# Mutations in a minibinder for a Cetobacterium winged helix-turn-helix regulator

A tyrosine, followed by a proline and a leucine, sits in a loop at one edge of the site studied here. The rest of the site includes helices bearing lysines and leucines, and neighboring strands. The target is a winged helix-turn-helix transcriptional regulator from Cetobacterium, possibly a single domain of it, and the binder is an 89-residue helical miniprotein. All structures and binding effects described here are computed, and none has been measured.

Target sequence: MKIREKYTCPLELAYDILKGKWKMVILYQIHWRGKASLSELENDIVGINQKMLLQHLKELMKFGFVEKYNYEGYPLRVEYFLTENRGKKVVKVLEMMQDIGKEILDEIEK

Starting binder sequence: MSEAERLLAQIGEAKDYDTMYRLMKQAVEVLKSEKAEKLLRKHNEFVKAVREDEEKNKSEEEKQEDFEMFKELVLDKLQNADEEKKANQ

In the starting model, binder helix 1 touches the loop tyrosine, target Y74. Helix 3 lies against target K51 and L54, and helix 4 runs across the site from target K58 to the loop. Each variant is made from the best design so far, called the incumbent, and is compared with it. Mutations always refer to the binder.

## D53->Y and E72->M

D53, in helix 3, forms a salt bridge with target K51. E72, in helix 4, pairs with target K68, hydrogen-bonds to Y80 and packs against L38 and V78. The calculation strongly disfavors the variant and finds no reliable binding arrangement. Removing both carboxylates probably leaves the target lysines without partners, though the share of each mutation is unknown.

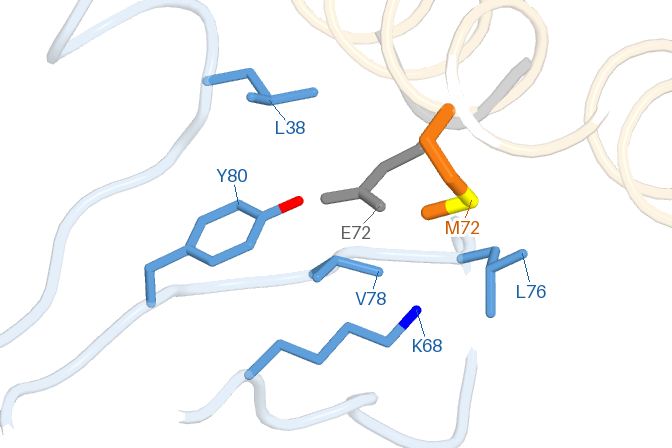
E72->M near target L38, K68, V78 and Y80, with the old side chain in gray, the new one in orange and target residues in blue. Here and below, any dashes link polar atoms that lie close in one sampled model; the discussion ignores those that don't recur across predictions.

## F46->P and N80->R

F46, in helix 3, rests on target K51 and L54, while N80, in helix 4, only grazes target S39. The calculation sees little difference, and the starting design remains the incumbent. P46 keeps no lasting contact, but R80 hydrogen-bonds to target S37 and S39 and forms a salt bridge with E40. Binder H43 and D76 also gain hydrogen bonds, so the polar gains may offset the lost aromatic packing.

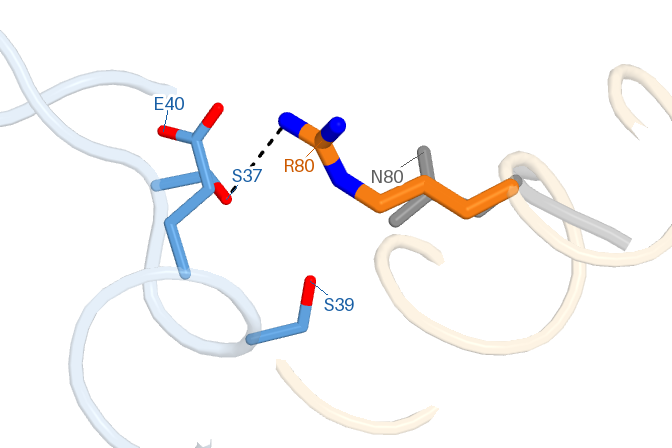
N80->R beside target S37, S39 and E40.

## A9->H and E83->D

A9, in helix 1, lies just within reach of target Y74, and E83, in helix 4, forms a salt bridge with target R77. This variant is neither favored nor disfavored, and is not kept. H9 packs on Y74 and makes a backbone hydrogen bond with it. The shorter D83 hardly reaches R77, and binder E65 loses its bridge to target K58. Gains and losses plausibly cancel.

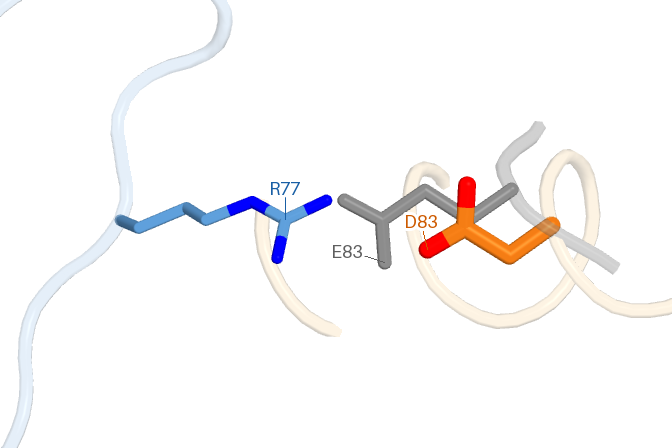
E83->D beside target R77.

## D53->F and K86->R

D53 is the acidic partner of target K51, and K86, late in helix 4, brushes target Y74. The pair is disfavored by the calculation. The complex cannot be modelled with confidence, so no new contacts can be described. Loss of the charge facing K51 is the likelier cause, since lysine to arginine is a mild change at a marginal contact.

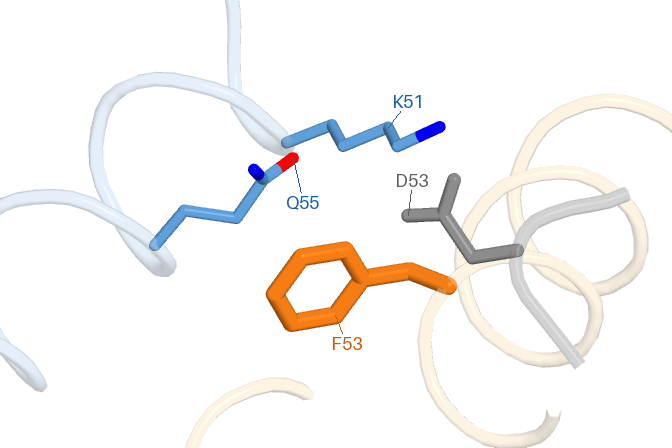
D53->F near target K51 and Q55.

## A9->M and R22->E

A9 makes only glancing contact with target Y74, and R22, in helix 2, has no consistent contact with the target. The calculation favors this variant, which becomes the incumbent. M9 packs against target P75, while E22 stays clear of the interface. Binder D76 gains a hydrogen bond to target S37 and Q79 gains one to the Y74 backbone, although binder K58 now lies near the like-charged target K58. A longer nonpolar side chain may suit the proline ring, but the added negative charge could also help against this basic site.

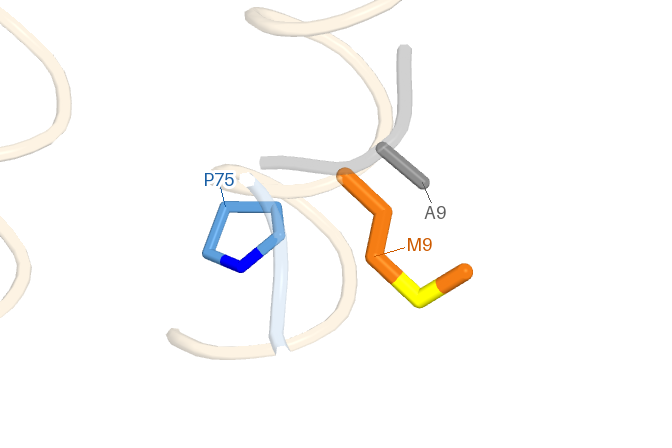
A9->M beside target P75.

## M9->P and D53->M

M9 lies on target P75, and D53 still pairs with target K51. Changing both is disfavored by the calculation. P9 loses touch with the target, and M53 packs along K51 without balancing its charge. Binder Q79 gains contacts with target L76, but L8, E72 and D76 each give up an interaction. Either the missing salt bridge or a proline disturbing helix 1 could be responsible.

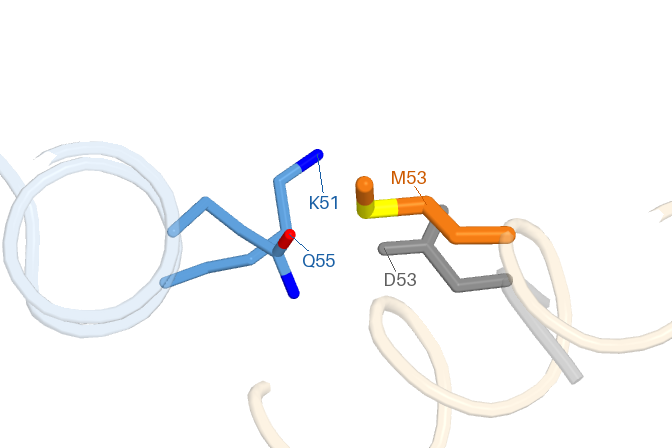
D53->M near target K51 and Q55.

## K77->H

K77, in helix 4, forms a salt bridge with target E42. The mutation is favored by the calculation and is carried forward. H77 hydrogen-bonds to E42 and also packs against target S39. Binder Q79 gains a hydrogen bond to the target L76 backbone, and the two K58 side chains are no longer close. The compact ring appears to fit this spot better than a flexible lysine while still giving E42 a polar partner.

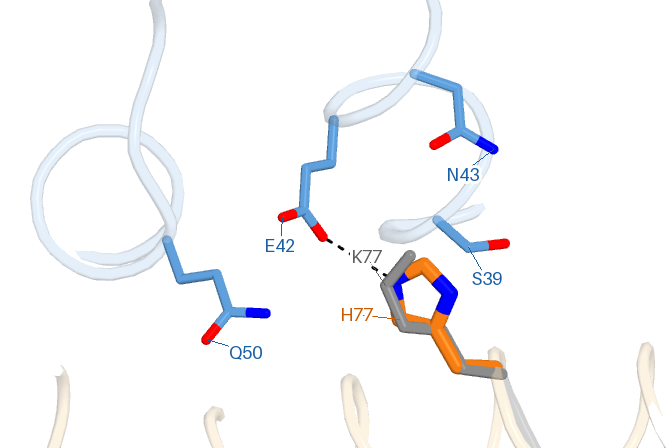
K77->H among target S39, E42, N43 and Q50.

## E72->D and D76->T

E72 spans target L38, L76, V78 and Y80, bonding to Y80 and K68. D76, one turn further along helix 4, hydrogen-bonds to target S37 and S39 and to the backbone of L38 and S39. The calculation disfavors the combination. D72 retains K68 and V78 but loses the rest, and T76 merely packs on S39. Binder K42 also loses its contacts with target E42 and Q50. Shorter reach at 72 and lost hydrogen bonds at 76 may both contribute.

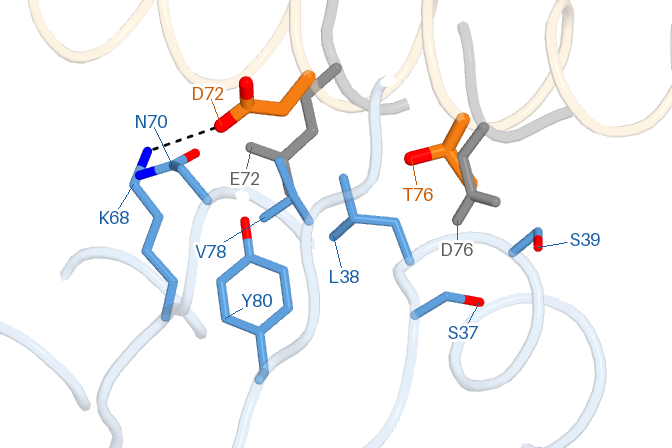
E72->D and D76->T facing target S37, L38, S39, K68, V78 and Y80.

## D53->E and H77->R

D53 both packs against target K51 and pairs with its charge, while H77 contacts target S39 and E42. Lengthening both side chains is disfavored. E53 keeps the salt bridge, but neither it nor binder A49 now packs on K51. R77 touches S39, bridges to E42 and hydrogen-bonds to target N43. These polar contacts look adequate, so looser packing around K51, or the cost of ordering longer side chains, may explain the result.

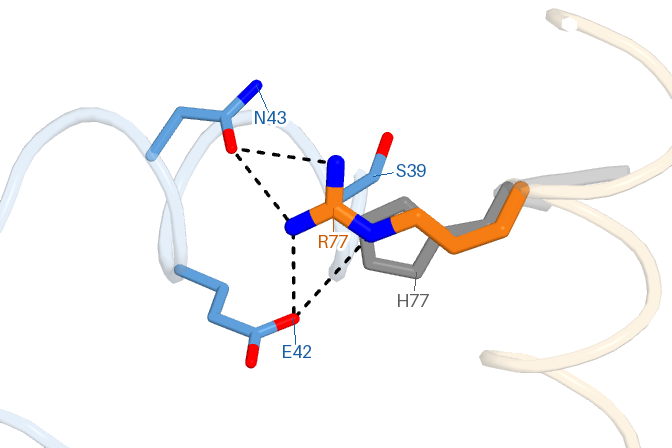
H77->R near target S39, E42 and N43.

## K42->R and D76->Y

Binder K42, in helix 3, pairs with target E42 and packs on Q50. D76 hydrogen-bonds along target S37, L38 and S39. This variant is strongly disfavored by the calculation, and its placement on the target is uncertain. A tyrosine is probably too large for a position so near the target backbone, although K42->R is not tested separately.

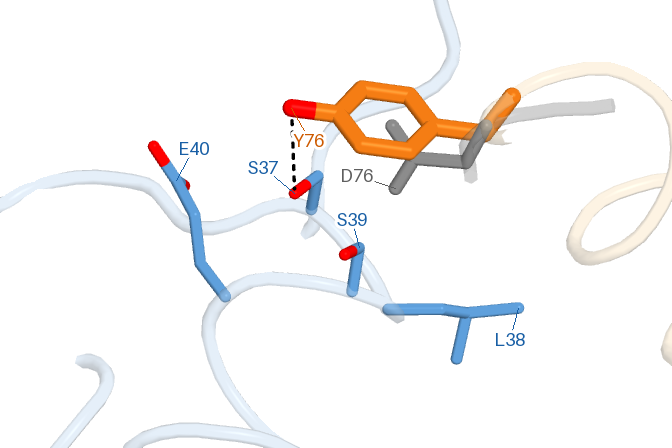
D76->Y near target S37, L38, S39 and E40.

## A49->H and D76->N

A49, in helix 3, touches target K51, and D76 bonds to the target segment from S37 to S39. The calculation is essentially indifferent, so the incumbent stays. H49 still packs on K51, and N76 preserves the bonds to S37 and S39, though not the one to the L38 backbone. Binder Q79 and E83 lose polar contacts with the loop. Position 76 seems to depend on hydrogen bonding more than on charge.

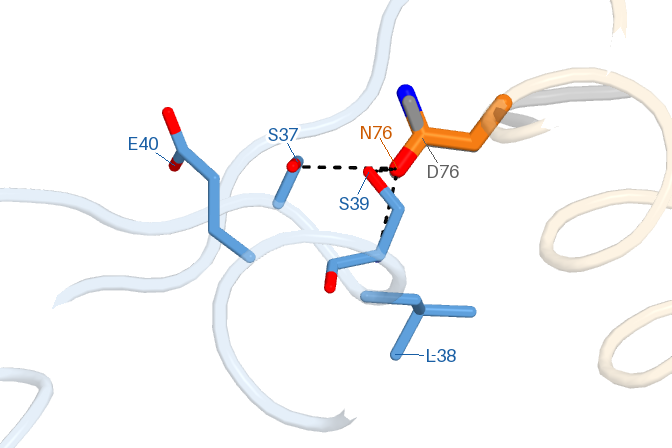
D76->N near target S37, L38, S39 and E40.

## E5->Y

E5, in helix 1, packs against target Y74. The calculation shows no clear preference, and the mutation is not adopted. Y5 packs on the same tyrosine and adds no other contact, suggesting that this edge of the site gains little from an aromatic partner.

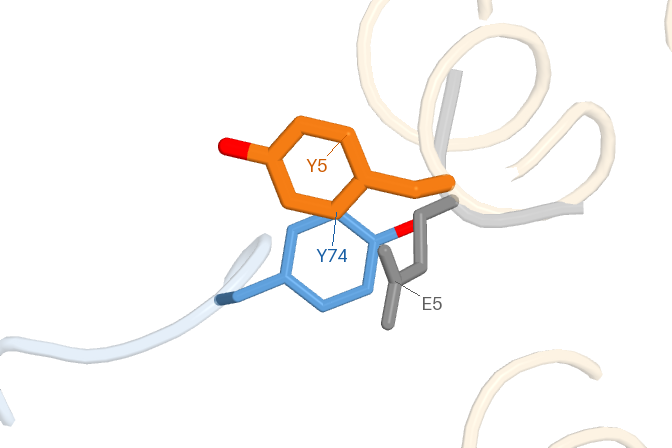
E5->Y beside target Y74.

## L73->F

L73, in the middle of helix 4, packs against target L38 and Q50. Phenylalanine is disfavored here. F73 keeps those contacts and reaches target E42, but binder K42 loses both E42 and Q50, and binder F70 leaves target L54. The larger ring apparently crowds out its neighbors.

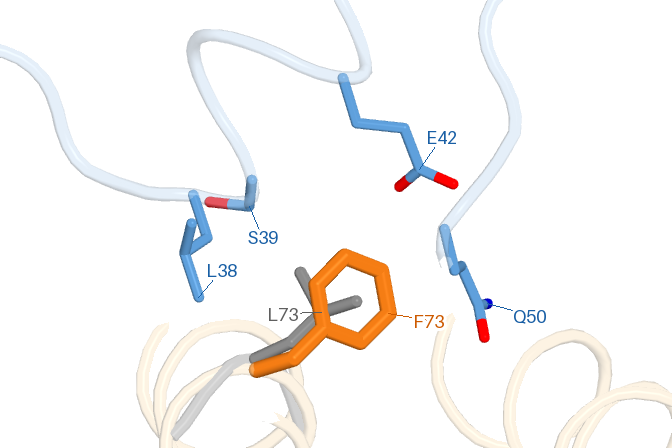
L73->F among target L38, S39, E42 and Q50.

## L73->A

The same leucine, resting on target L38 and Q50, is now shortened. The calculation strongly disfavors the change. A73 touches only Q50, and packing by binder K42, F70 and E72 is also reduced. Alanine probably leaves a cavity beside L38. Taken with the phenylalanine result, this points to a space that fits a medium-sized hydrophobic side chain.

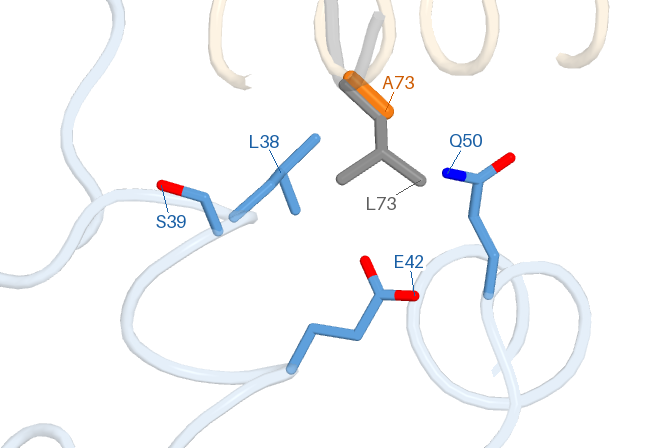
L73->A among target L38, S39, E42 and Q50.

## L8->Y and D66->N

L8, in helix 1, packs on target Y74 and P75, and D66, in helix 4, forms a salt bridge with target K58. Together the mutations are disfavored by the calculation. Y8 touches only P75, and N66 offers K58 a neutral hydrogen bond. Binder A49 and F70 also lose their packing. Weaker charge pairing and a poorer fit to the loop are both plausible causes.

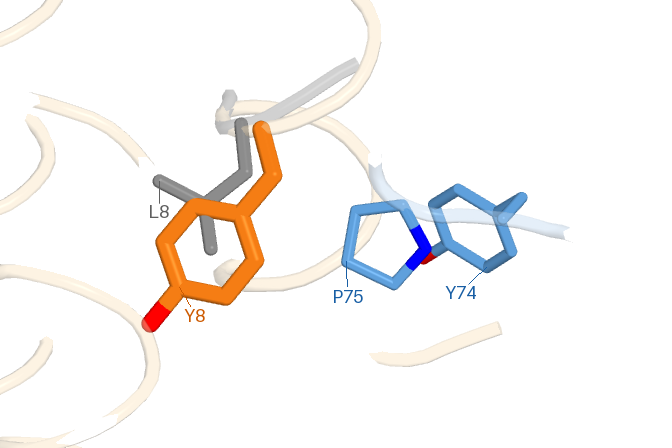
L8->Y beside target Y74 and P75.

## F46->R

F46 covers target Q50, K51 and L54. Arginine in its place is disfavored. R46 scarcely meets K51 and L54, and binder L8, A49 and F70 lose packing, despite new contacts from M9, D76 and N80 to the loop. The mutation removes a nonpolar face and puts positive charge near K51, both likely costs. The earlier proline also removed that face, but it was uncharged and came with a possibly compensating mutation.

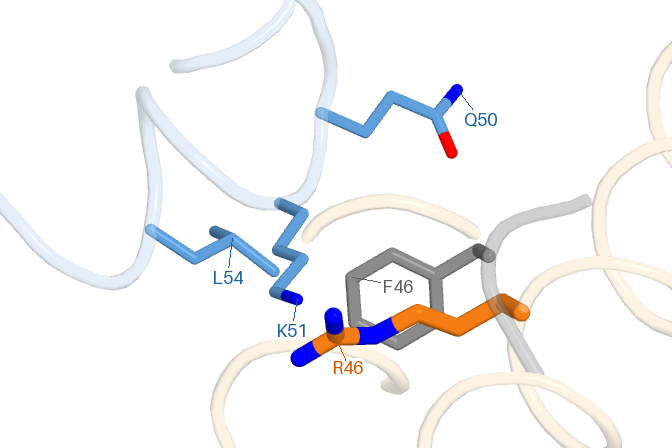
F46->R near target Q50, K51 and L54.

## D76->S and N80->D

D76 hydrogen-bonds across target S37 to S39, and N80 now also bonds to S39. This pair is favored by the calculation and gives a new incumbent. S76 keeps the bonds to both serines and to the S39 backbone, and D80 keeps its bond to S39. Binder L73 gains target L54, while E72 loses some packing. A smaller residue at 76 may let the helix settle more comfortably, with the acid moved one turn along, but the two effects cannot be separated.

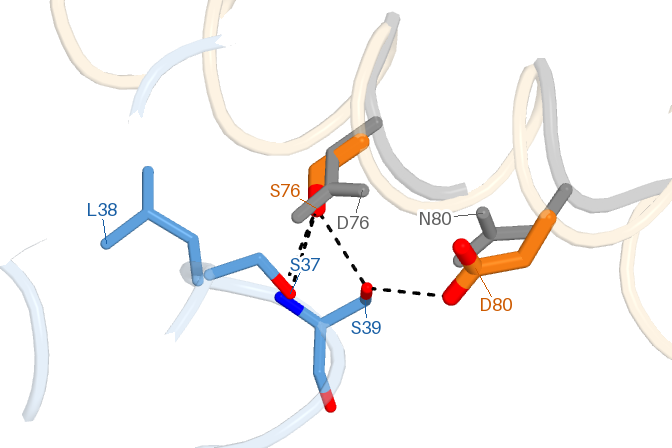
D76->S and N80->D beside target S37, L38 and S39.

## E34->P and F70->Y

E34, in helix 3, has no regular contact with the target, and F70, in helix 4, has been packing on target L54. The calculation favors the variant, and both mutations are retained. P34 stays away from the interface, and Y70 only skims target Q50 and L54. The contacts do not explain the improvement.

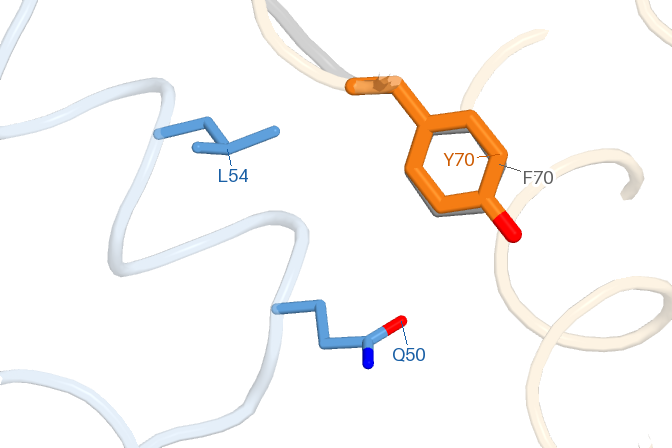
F70->Y near target Q50 and L54.

## The final design

The best design overall carries A9->M, R22->E, E34->P, F70->Y, D76->S, K77->H and N80->D. The calculation strongly favors it over the starting design and models its interface with confidence.

Final binder sequence: MSEAERLLMQIGEAKDYDTMYELMKQAVEVLKSPKAEKLLRKHNEFVKAVREDEEKNKSEEEKQEDFEMYKELVLSHLQDADEEKKANQ

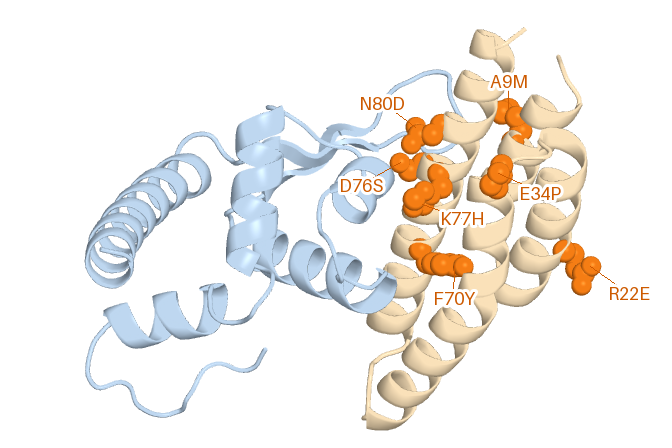
The whole final complex, with the target in pale blue, the binder in pale orange and side chains that differ from the start as orange spheres.

## What the predictions favor against this target

The predictions favor a hydrophobic center on binder helices 3 and 4. Leucine at 73 fits against target L38, Q50 and L54, and both a larger and a smaller residue are disfavored. F46 and M69 add nonpolar cover over L54 and the stems of target K51 and K58.

Around this center, the favored designs place acids opposite the target lysines: D53 at K51, E65 and D66 at K58, and E72 at K68, with enough length to reach target Y80. Every variant altering 53, 66 or 72 is disfavored, though always with a second mutation present.

Near target S37 and S39, the predictions prefer a small hydrogen-bonding residue at 76, with serine there and aspartate at 80 the best pairing tried. Histidine at 77 and lysine at 42 serve target E42. At the loop, L8 and L75 supply nonpolar contact with target P75 and L76, and an aromatic at position 5 brings no predicted gain.

The changes to avoid, by these predictions, are bulk at 76, a change of size at 73, positive charge at 46 and loss of the acids facing the lysines.